This site on a PemK/MazF family toxin from Dysosmobacter, part of a type II toxin-antitoxin system, poses a problem of mixed chemistry. A loop rich in lysine and arginine lies beside strands bearing tryptophan and leucine, so a binder must accommodate positive charge, exposed backbone and greasy side chains together.

Target sequence: MKKRKQNLPRPAVHRMELWWAALPTVPGHVQRGTRPVVIVSNDLGNASSPVVSVVPCTTQRHKPALPTHVYLRGYGLSSGSIAMCEQVMPLDKSCLLRHIGTVYGWYDRLAIQHALATQLGIDLCINLAA

Starting nanobody, 124 residues: EVQLVESGGGVVQPGGSLRLSCAASGFLVSRNAMYWYRQAAGIERELIASINGYNWIAYVDSVKGRFTISRDNSENTMYLQMNSLRAEDTGLYYCAAIVLDLDDRNGGEGKEYWGQGTLVTVSS

Structure prediction before any mutation:
């Protein structure tokens, strides 16, 4: 019986999901680091593109806090992690290794949205009139 | 024990074809990310193709349309079909894998494994 040798079905990839991903560590190096990432691209793009936008996470807590850092706990993470929204980057889906979970908490979702807007210089208060 | 063994390298004329194989043991190719890298003399290794357990595939632009990554899950082997070979494709070709240890208390951190490489020479 060979069911474990069948290809995995392709999952949908959704905004605010957490995934283990293989990220480039330095240009030209042969090894890739692994870490959790948060999918931050919109779901229309996530469904139609081989590329998603992600925010990498770290467990390193000794760094000074930045306004673009969001602390995440739970959601399938084995330990508390910092989403570093200043490091938002494109990532090919082939770099996604394993689904971890989904950031479903409203506070954490808003914190990530605010941190990304801060990183990108977007003033969310201006958009209230639109 | 995880092992990767490349084969299929050789000497070929420009425009020719080769198929590289990467036989894996110690993990399932159907469940893990695998990669082809190449290294020309005096140049750092470059990633040229990738395939993950969900069958998401990526290539660098210089090989798109000419190279095809695939796998045969029943033989636990990844392949790289190289067509329309050029002199600049000459180099040492490595397969690599990132294997997640689901029993690892670090939450499934990936471990990287490499083969020893197989030489491809494209010369007229």
């Amino acid at each position: 019986m060979k069911k474990r040798k069948q290809n995995l079905p392709r999952p949908a990839v959704h905004r605010m999901e957490l995934w283990w991903a293989a990220l480039p560590t330095v240009p030209g190096h042969v090894q890739r680091g692994t870490r959790p990432v948060v999918i931050v691209s919109n779901d229309l793009g996530n469904a139609s593109s081989p590329v998603v936008s992600v925010v990498p996470c770290t467990t390193q807590r000794h760094k000074p806090a930045l306004p673009t850092h969001v602390y995440l706990r739970g959601y399938g993470l084995s330990s508390g992690s910092i989403a570093m929204c200043e490091q938002v980057m494109p990532l090919d889906k082939s770099c996604l290794l394993r689904h971890i979970g989904t950031v479903y908490g409203w506070y954490d979702r808003l914190a990530i949205q605010h941190a990304l807007a801060t990183q990108l210089g977007i003033d969310l208060c201006i958009n209230l009139a639109a | 024990e995880v092992q990767l063994v490349e084969s299929g390298g050789g000497v070929v004329q420009p425009g020719g074809s080769l198929r590289l194989s990467c036989a894996a043991s110690g993990f399932l190719v159907s469940r893990n990310a695998m990669y082809w890298y190449r290294q020309a003399a005096g140049i750092e290794r470059e990633l040229i193709a990738s395939i993950n357990g969900y069958n998401w595939i990526a290539y660098v632009d210089s090989v798109k349309g000419r190279f095809t990554i695939s796998r045969d899950n029943s033989e636990n082997t990844m392949y790289l079909q190289m067509n329309s070979l050029r002199a600049e494709d000459t180099g040492l070709y490595y397969c690599a894998a990132i294997v997640l240890d689901l029993d690892d208390r670090n939450g499934g951190e990936g471990k990287e494994y490499w083969g020893q490489g197989t030489l491809v020479t494209v010369s007229s």

All structures and binding effects described here are computed, not measured. Numbering runs sequentially along each chain, without an antibody scheme. Each design is compared with the parent sequence, the best one so far, from which it is made.

## Design 1

With Y to L at position 54 and E to D at position 112, predicted affinity is far lower than the parent's. In the parent, binder Y54 in CDR2 rests against the target's L8, P11 and W19, and binder E112 against target Q31. Leucine offers less surface than a ring, and aspartate has less reach than glutamate. Either could matter, but the variant yields no reliable pose to inspect.

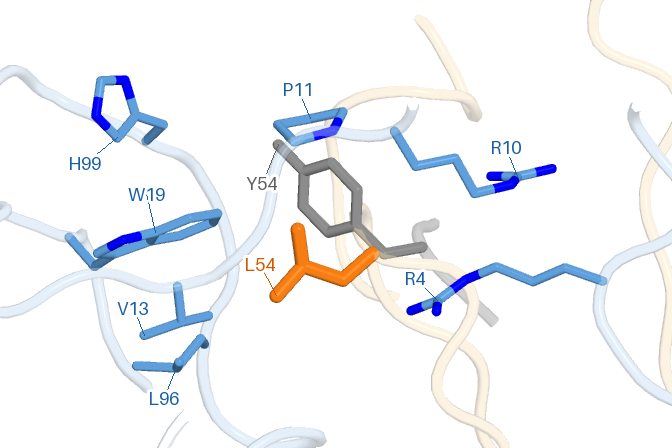
Y to L at position 54 near target P11 and W19, with the old side chain gray, the new one orange and target residues blue. In every panel, a dashed line is a polar contact in that particular model; some don't hold up in repeat predictions, and the text doesn't count them.

## Design 2

For S to F at position 30 with W to F at position 56, the computed verdict is a severely impaired binder, with no dependable placement. The parent's W56 spans target R10, P11, V13, W19, K93, S94 and L96, which a smaller ring may not manage. The other swap replaces binder S30, which hydrogen-bonds to the backbone of target R4, with nonpolar bulk.

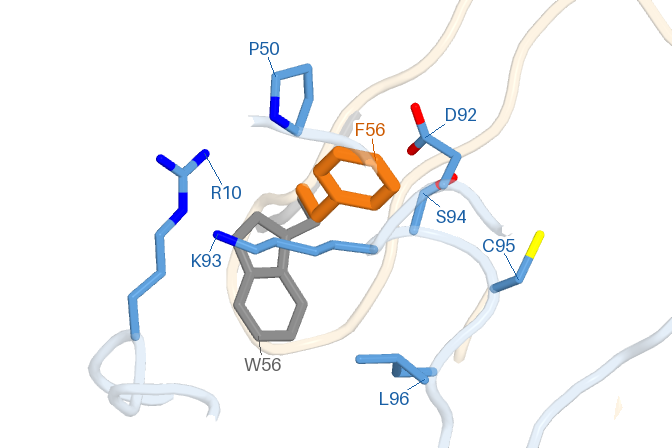
W to F at position 56, overlaid on the parent's pose near target R10, K93 and L96.

## Design 3

With S to R at position 30, W to S at position 56 and E to D at position 112, modelled binding goes down sharply. No trustworthy complex emerges. Serine probably cannot replace the broad packing of binder W56, and the new arginine may be repelled by target K5, but the effects cannot be separated.

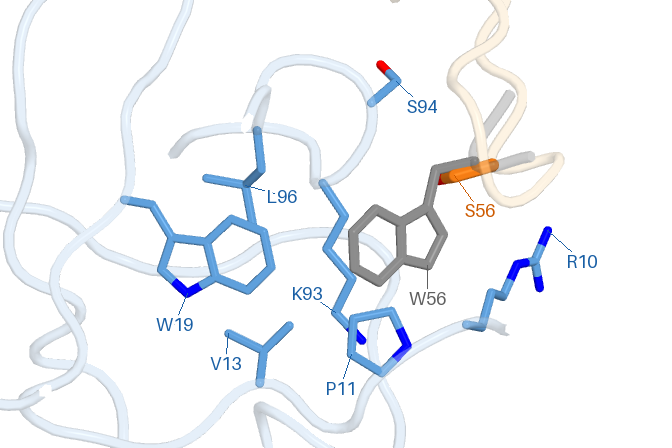
W to S at position 56, overlaid on the parent's pose near target P11, V13 and W19.

## Design 4

N to D at position 52 and Y to I at position 54 are predicted to make a much poorer binder, whose pose is uncertain. The parent's N52 hydrogen-bonds to the backbone of target K93, S94 and L96. Aspartate keeps its shape but lacks the amide's donor group, while isoleucine removes the nearby binder ring. Both are plausible costs.

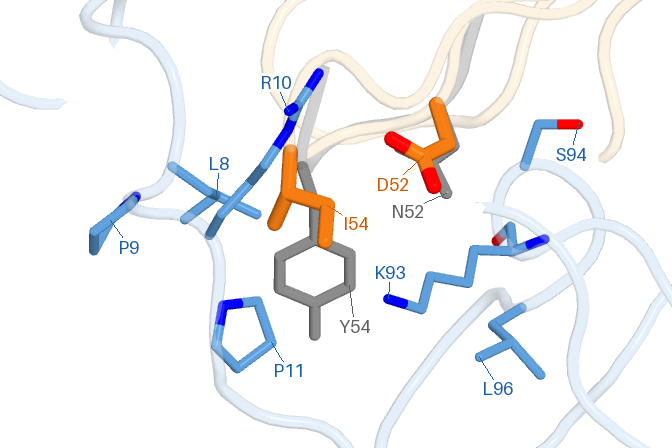
N to D at position 52 and Y to I at position 54, overlaid on the parent's pose near target L8, P11 and S94.

## Design 5

When the binder takes Y to L at position 54, W to S at position 56 and R to D at position 105, predicted affinity falls steeply. The complex cannot be placed with confidence. Binder R105 only grazes target S78 in the parent, so losing both aromatic side chains around target P11 and W19 is the likelier cause.

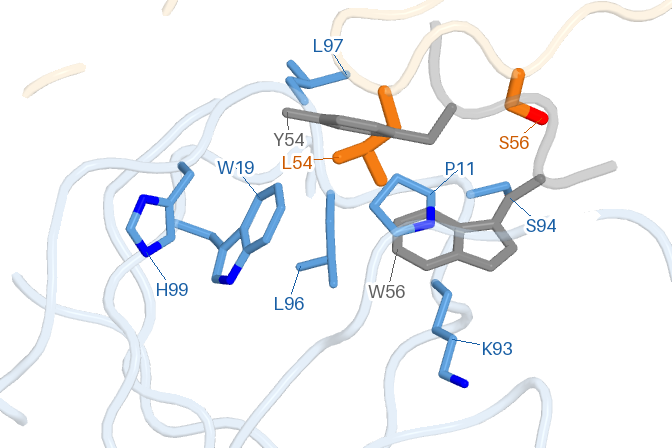
Y to L at position 54 and W to S at position 56, with target P11, W19 and L96.

## Design 6

Given S to R at position 30 and S to D at position 50, the nanobody is expected to bind far less strongly, and it has no reliable pose. In the parent, binder S30 lies against target K5 and binder S50 hydrogen-bonds to target S94. Both swaps put a larger, charged group where a small neutral one fits, which may crowd or repel the target.

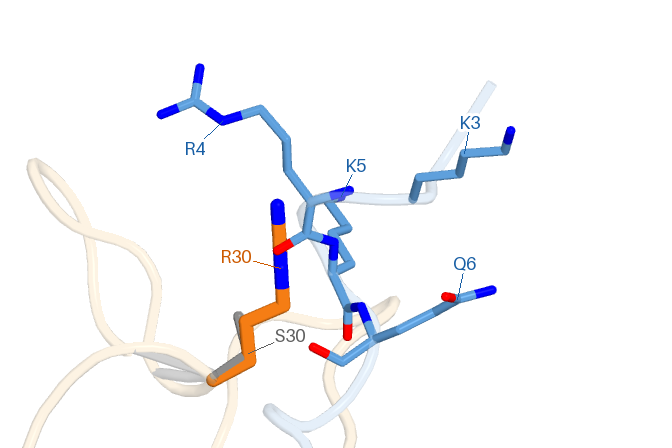
S to R at position 30, overlaid on the parent's pose near target K3, R4 and K5.

## Design 7

With G to A at position 53 and A to S at position 58, predicted affinity is higher, and this becomes the parent sequence. The contacts do not explain the gain. Binder G53 shares a backbone hydrogen bond with target L8, which A53 merely brushes, and binder position 58 stays in marginal contact with target D92 and S94. Alanine may steady CDR2 by limiting backbone freedom.

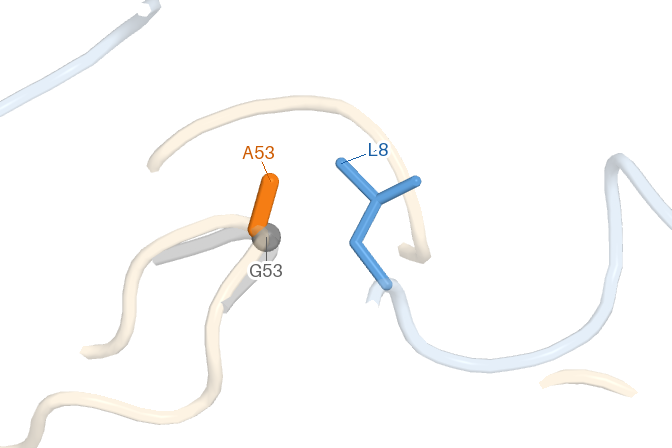
G to A at position 53 beside target L8.

## Design 8

For R to E at position 31, N to V at position 52 and R to T at position 105, the prediction is a badly impaired binder without a credible pose. The parent's R31 lies along target R4 and L8 and hydrogen-bonds to the Q6 backbone. Neither glutamate there nor valine in place of binder N52 can donate a side-chain hydrogen bond, which may outweigh any attraction between the new acid and the basic loop.

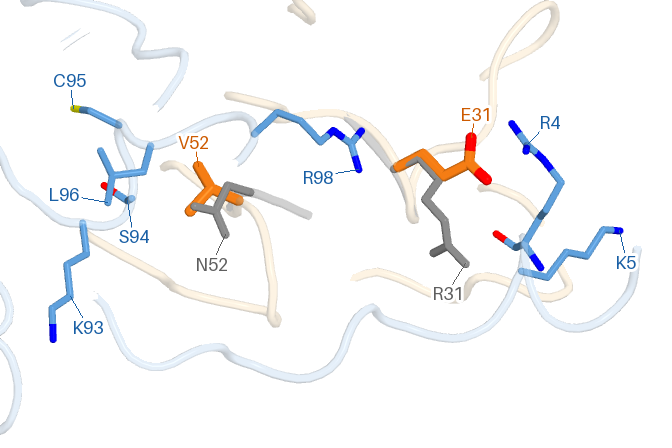
R to E at position 31 and N to V at position 52, overlaid on the parent's pose near target R4, K5 and S94.

## Design 9

With S to R at position 30 and R to K at position 105, computed binding goes down. Binder S30's hydrogen bond to the target R4 backbone gives way to an arginine pressed against the like-charged target K5. Binder R31 also loses its bond to the target Q6 backbone. Since binder position 105 hardly meets the target either way, repulsion at position 30 is the more plausible cause.

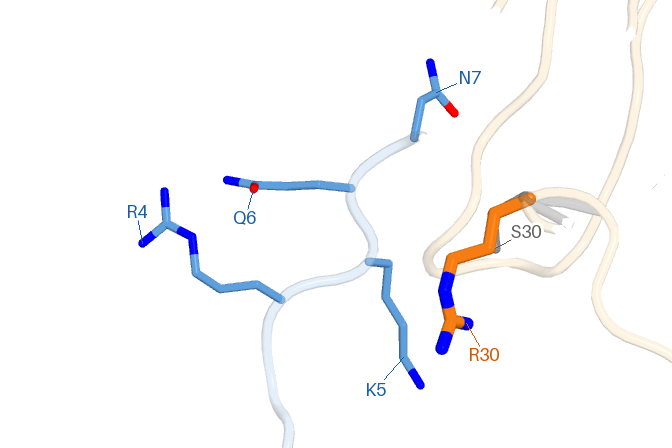
S to R at position 30 beside target R4, K5 and Q6.

## Design 10

N to G at position 55, V to I at position 99 and D to A at position 104 are predicted to make a better binder, and all three carry forward. Binder G55 keeps the backbone bond to target R10, I99 has no steady contact, and A104 gives up a faint touch on target S78.

The larger changes are indirect. Binder I98 now meets target R32, binder L100 meets target T34, and binder E112 bonds to the target R32 backbone, although binder Y54 loses its backbone bond to target R10. CDR3 may be better seated, but no single swap can take the credit.

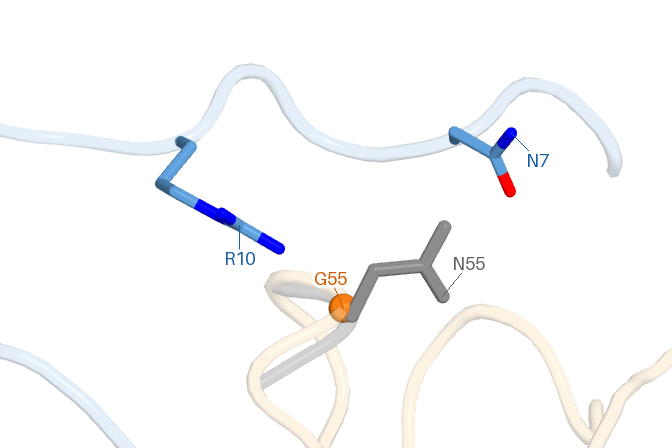
N to G at position 55 beside target N7 and R10.

## Design 11

When the binder takes N to Q at position 52, A to V at position 53 and S to N at position 58, modelled affinity drops heavily, leaving no convincing complex. In the parent, binder N52 bonds to the backbone around target S94, and binder S58 now hydrogen-bonds to S94 as well. All three swaps add bulk, suggesting that this part of CDR2 has little room to spare.

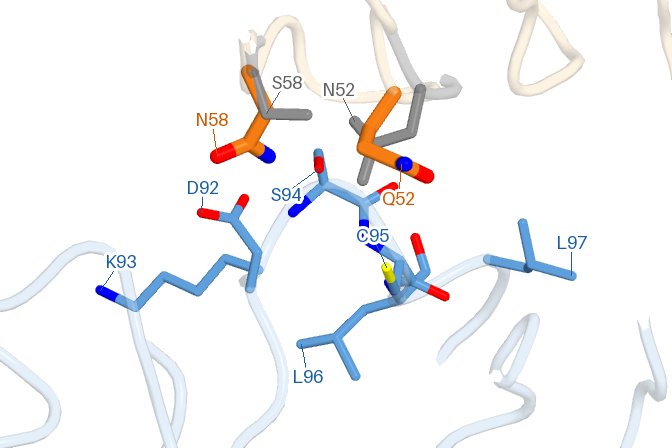
N to Q at position 52 and S to N at position 58, overlaid on the parent's pose near target K93, S94 and L96.

## Design 12

Given R to D at position 31 and W to Y at position 56, the nanobody is expected to bind much less strongly. Binder R31 bonds to the backbone of target K3, R4 and Q6, whereas D31 only skims target R98. Binder Y56 retains target R10, K93 and S94 and bonds to the P11 backbone, but loses the packing against V13, W19 and L96.

Binder L28 and S30 also release target R4, and binder N52 loses its bond to the target S94 backbone. New contacts elsewhere, including binder Y54 with the target H99 backbone, apparently do not compensate.

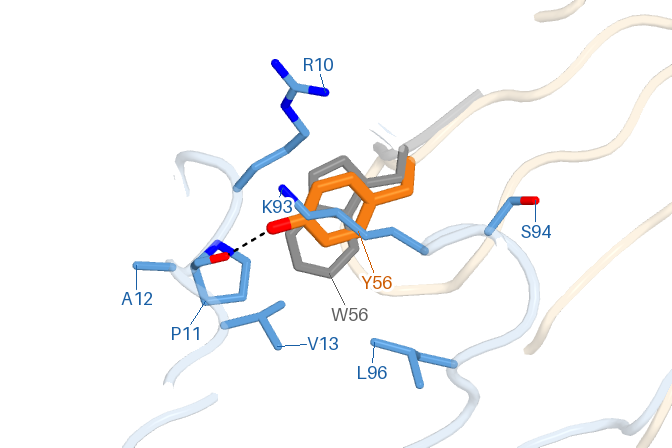
W to Y at position 56 among target R10, P11, V13 and K93.

## Design 13

With Y to W at position 54 and G to F at position 107, predicted affinity is far lower and the pose is unresolved. The parent's Y54 fits against target L8, P11 and W19, while its G107 passes close to target W20, T34, P36 and T59. Either larger side chain could crowd the interface, so tryptophan alone cannot be blamed.

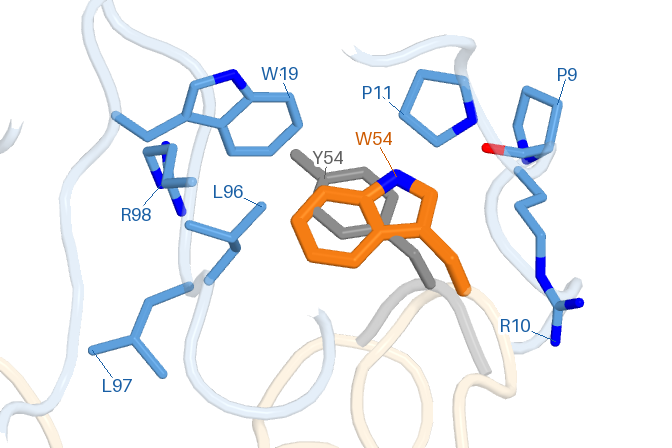
Y to W at position 54, overlaid on the parent's pose near target P11, W19 and R98.

## Design 14

For S to T at position 50 with E to T at position 112, the computed verdict is an improved binder, which becomes the parent sequence. Binder T50 packs against target S94, where serine made a hydrogen bond. Binder T112 gives up glutamate's contacts with target Q31 and R32. In CDR1, binder L28 moves from target R4 to K5, and binder S30 and R31 lose bonds to the backbone of target R4 and K3, respectively. The added methyl at position 50 may help, but the contacts do not readily explain the gain.

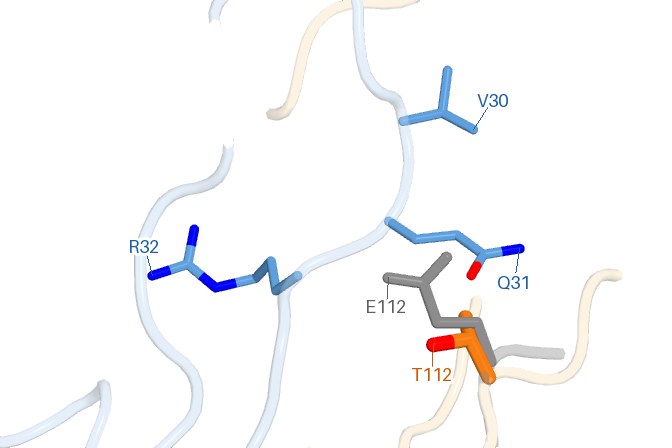
E to T at position 112 near target V30, Q31 and R32.

## Design 15

With T to S at position 50 and I to E at position 98, predicted binding goes down markedly. Binder S50 scarcely reaches target S94. Binder position 98 trades packing against target T34 for a hydrogen bond to it, while binder G110 loses its own backbone bond to that residue. Since earlier parents tolerate serine at position 50, the cost of partly burying glutamate is the stronger suspect.

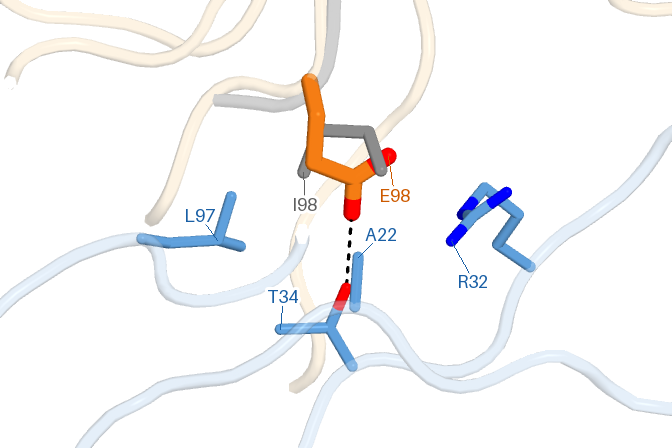
I to E at position 98 near target R32, T34 and L97.

## Design 16

L to W at position 28 and L to E at position 102 give a binder predicted to be on par with the parent, which is retained. Binder position 28 shifts its packing from target K5 to R4, and binder S30 and R31 regain contact with target R4. Binder E102 largely loses leucine's contact with target R98, despite their opposite charges. A gain and a loss may cancel, or both swaps may be neutral.

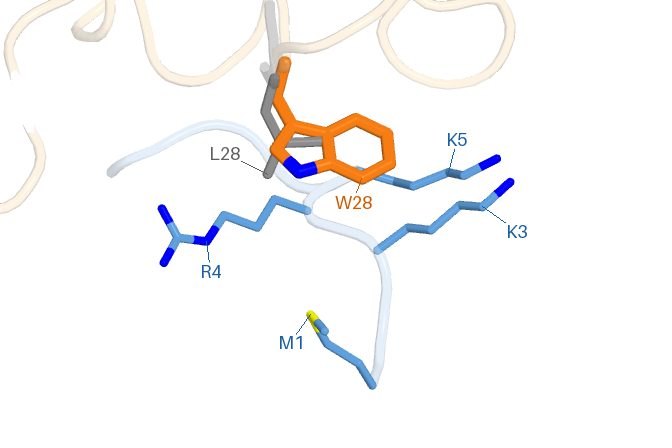
L to W at position 28 beside target R4 and K5.

## Design 17

When the binder takes A to P at position 53 and G to N at position 107, computed affinity falls a long way. Both positions go from glancing contact to packing, binder P53 against target L8 and binder N107 against target T59, and CDR1 regains bonds to the basic loop. However, binder N52 loses its bond to the target S94 backbone. Adding proline or removing glycine may strain the loops more than the new contacts repay.

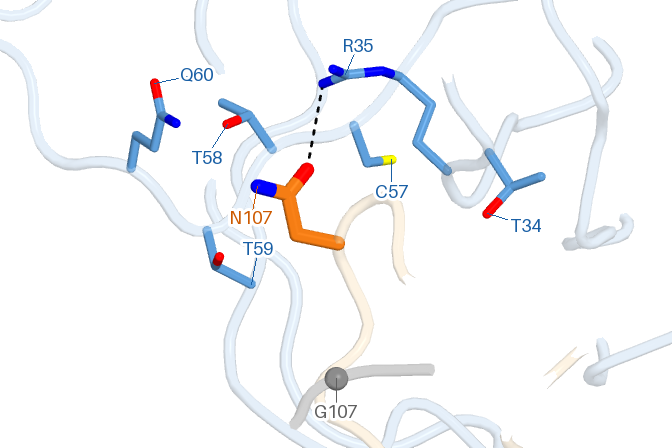
G to N at position 107 near target T34 and T59, with the parent overlaid on the new pose.

## Design 18

Given Y to D at position 54 and W to E at position 56, the nanobody is expected to bind far more weakly, and no reliable complex results. The parent's rings touch target R10, K93 and R98, but also the nonpolar L8, P11, V13, W19 and L96. Complementary charge appears to be a poor substitute for that packing.

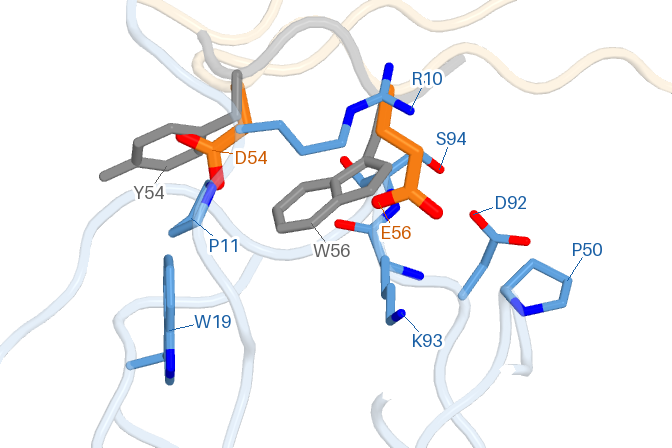
Y to D at position 54 and W to E at position 56, overlaid on the parent's pose near target R10, W19 and K93.

## The resulting sequence

Design 14 is the best overall, with predicted binding far better than the start's. It combines the swaps of designs 7, 10 and 14, giving binder T50, A53, G55, S58, I99, A104 and T112, and its modelled interface is confident.

Final sequence: EVQLVESGGGVVQPGGSLRLSCAASGFLVSRNAMYWYRQAAGIERELIATINAYGWISYVDSVKGRFTISRDNSENTMYLQMNSLRAEDTGLYYCAAIILDLDARNGGEGKTYWGQGTLVTVSS

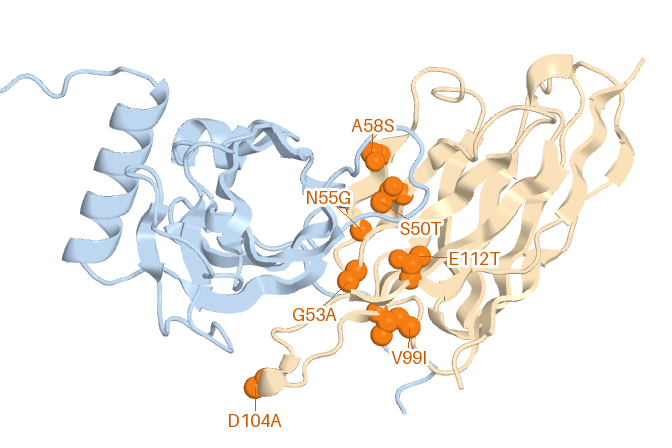
The final complex, with the target pale blue, the binder pale orange and side chains that differ from the start as orange spheres.

## What this target wants

The predictions favor an interface centred on the binder's CDR2: tyrosine at 54 against target L8, P11 and W19, tryptophan at 56 reaching from target R10 to L96, and asparagine at 52 bonding to the backbone around target S94. Every design altering one of these fares far worse, though always with more than one swap. Around them, small binder residues are preferred, with threonine at 50 and serine at 58 meeting target S94, alanine at 53 and glycine at 55.

Elsewhere, the models favor binder R31 along the basic loop's backbone, nonpolar binder I98 and L100 against target T34, and glycine at binder position 107. Framework Y37 and W114 hold target V30 but are untested. Binder positions 28, 102 and 112 appear more forgiving.

The predictions argue against arginine at binder position 30 beside target K5, and against further bulk at binder positions 53 and 107. They also discourage adding acids simply because the target is basic: designs with one at binder position 31, 50, 52, 54, 56 or 98 all fare far worse. Close packing and hydrogen bonds to the target's backbone appear to count for more here than opposite charge.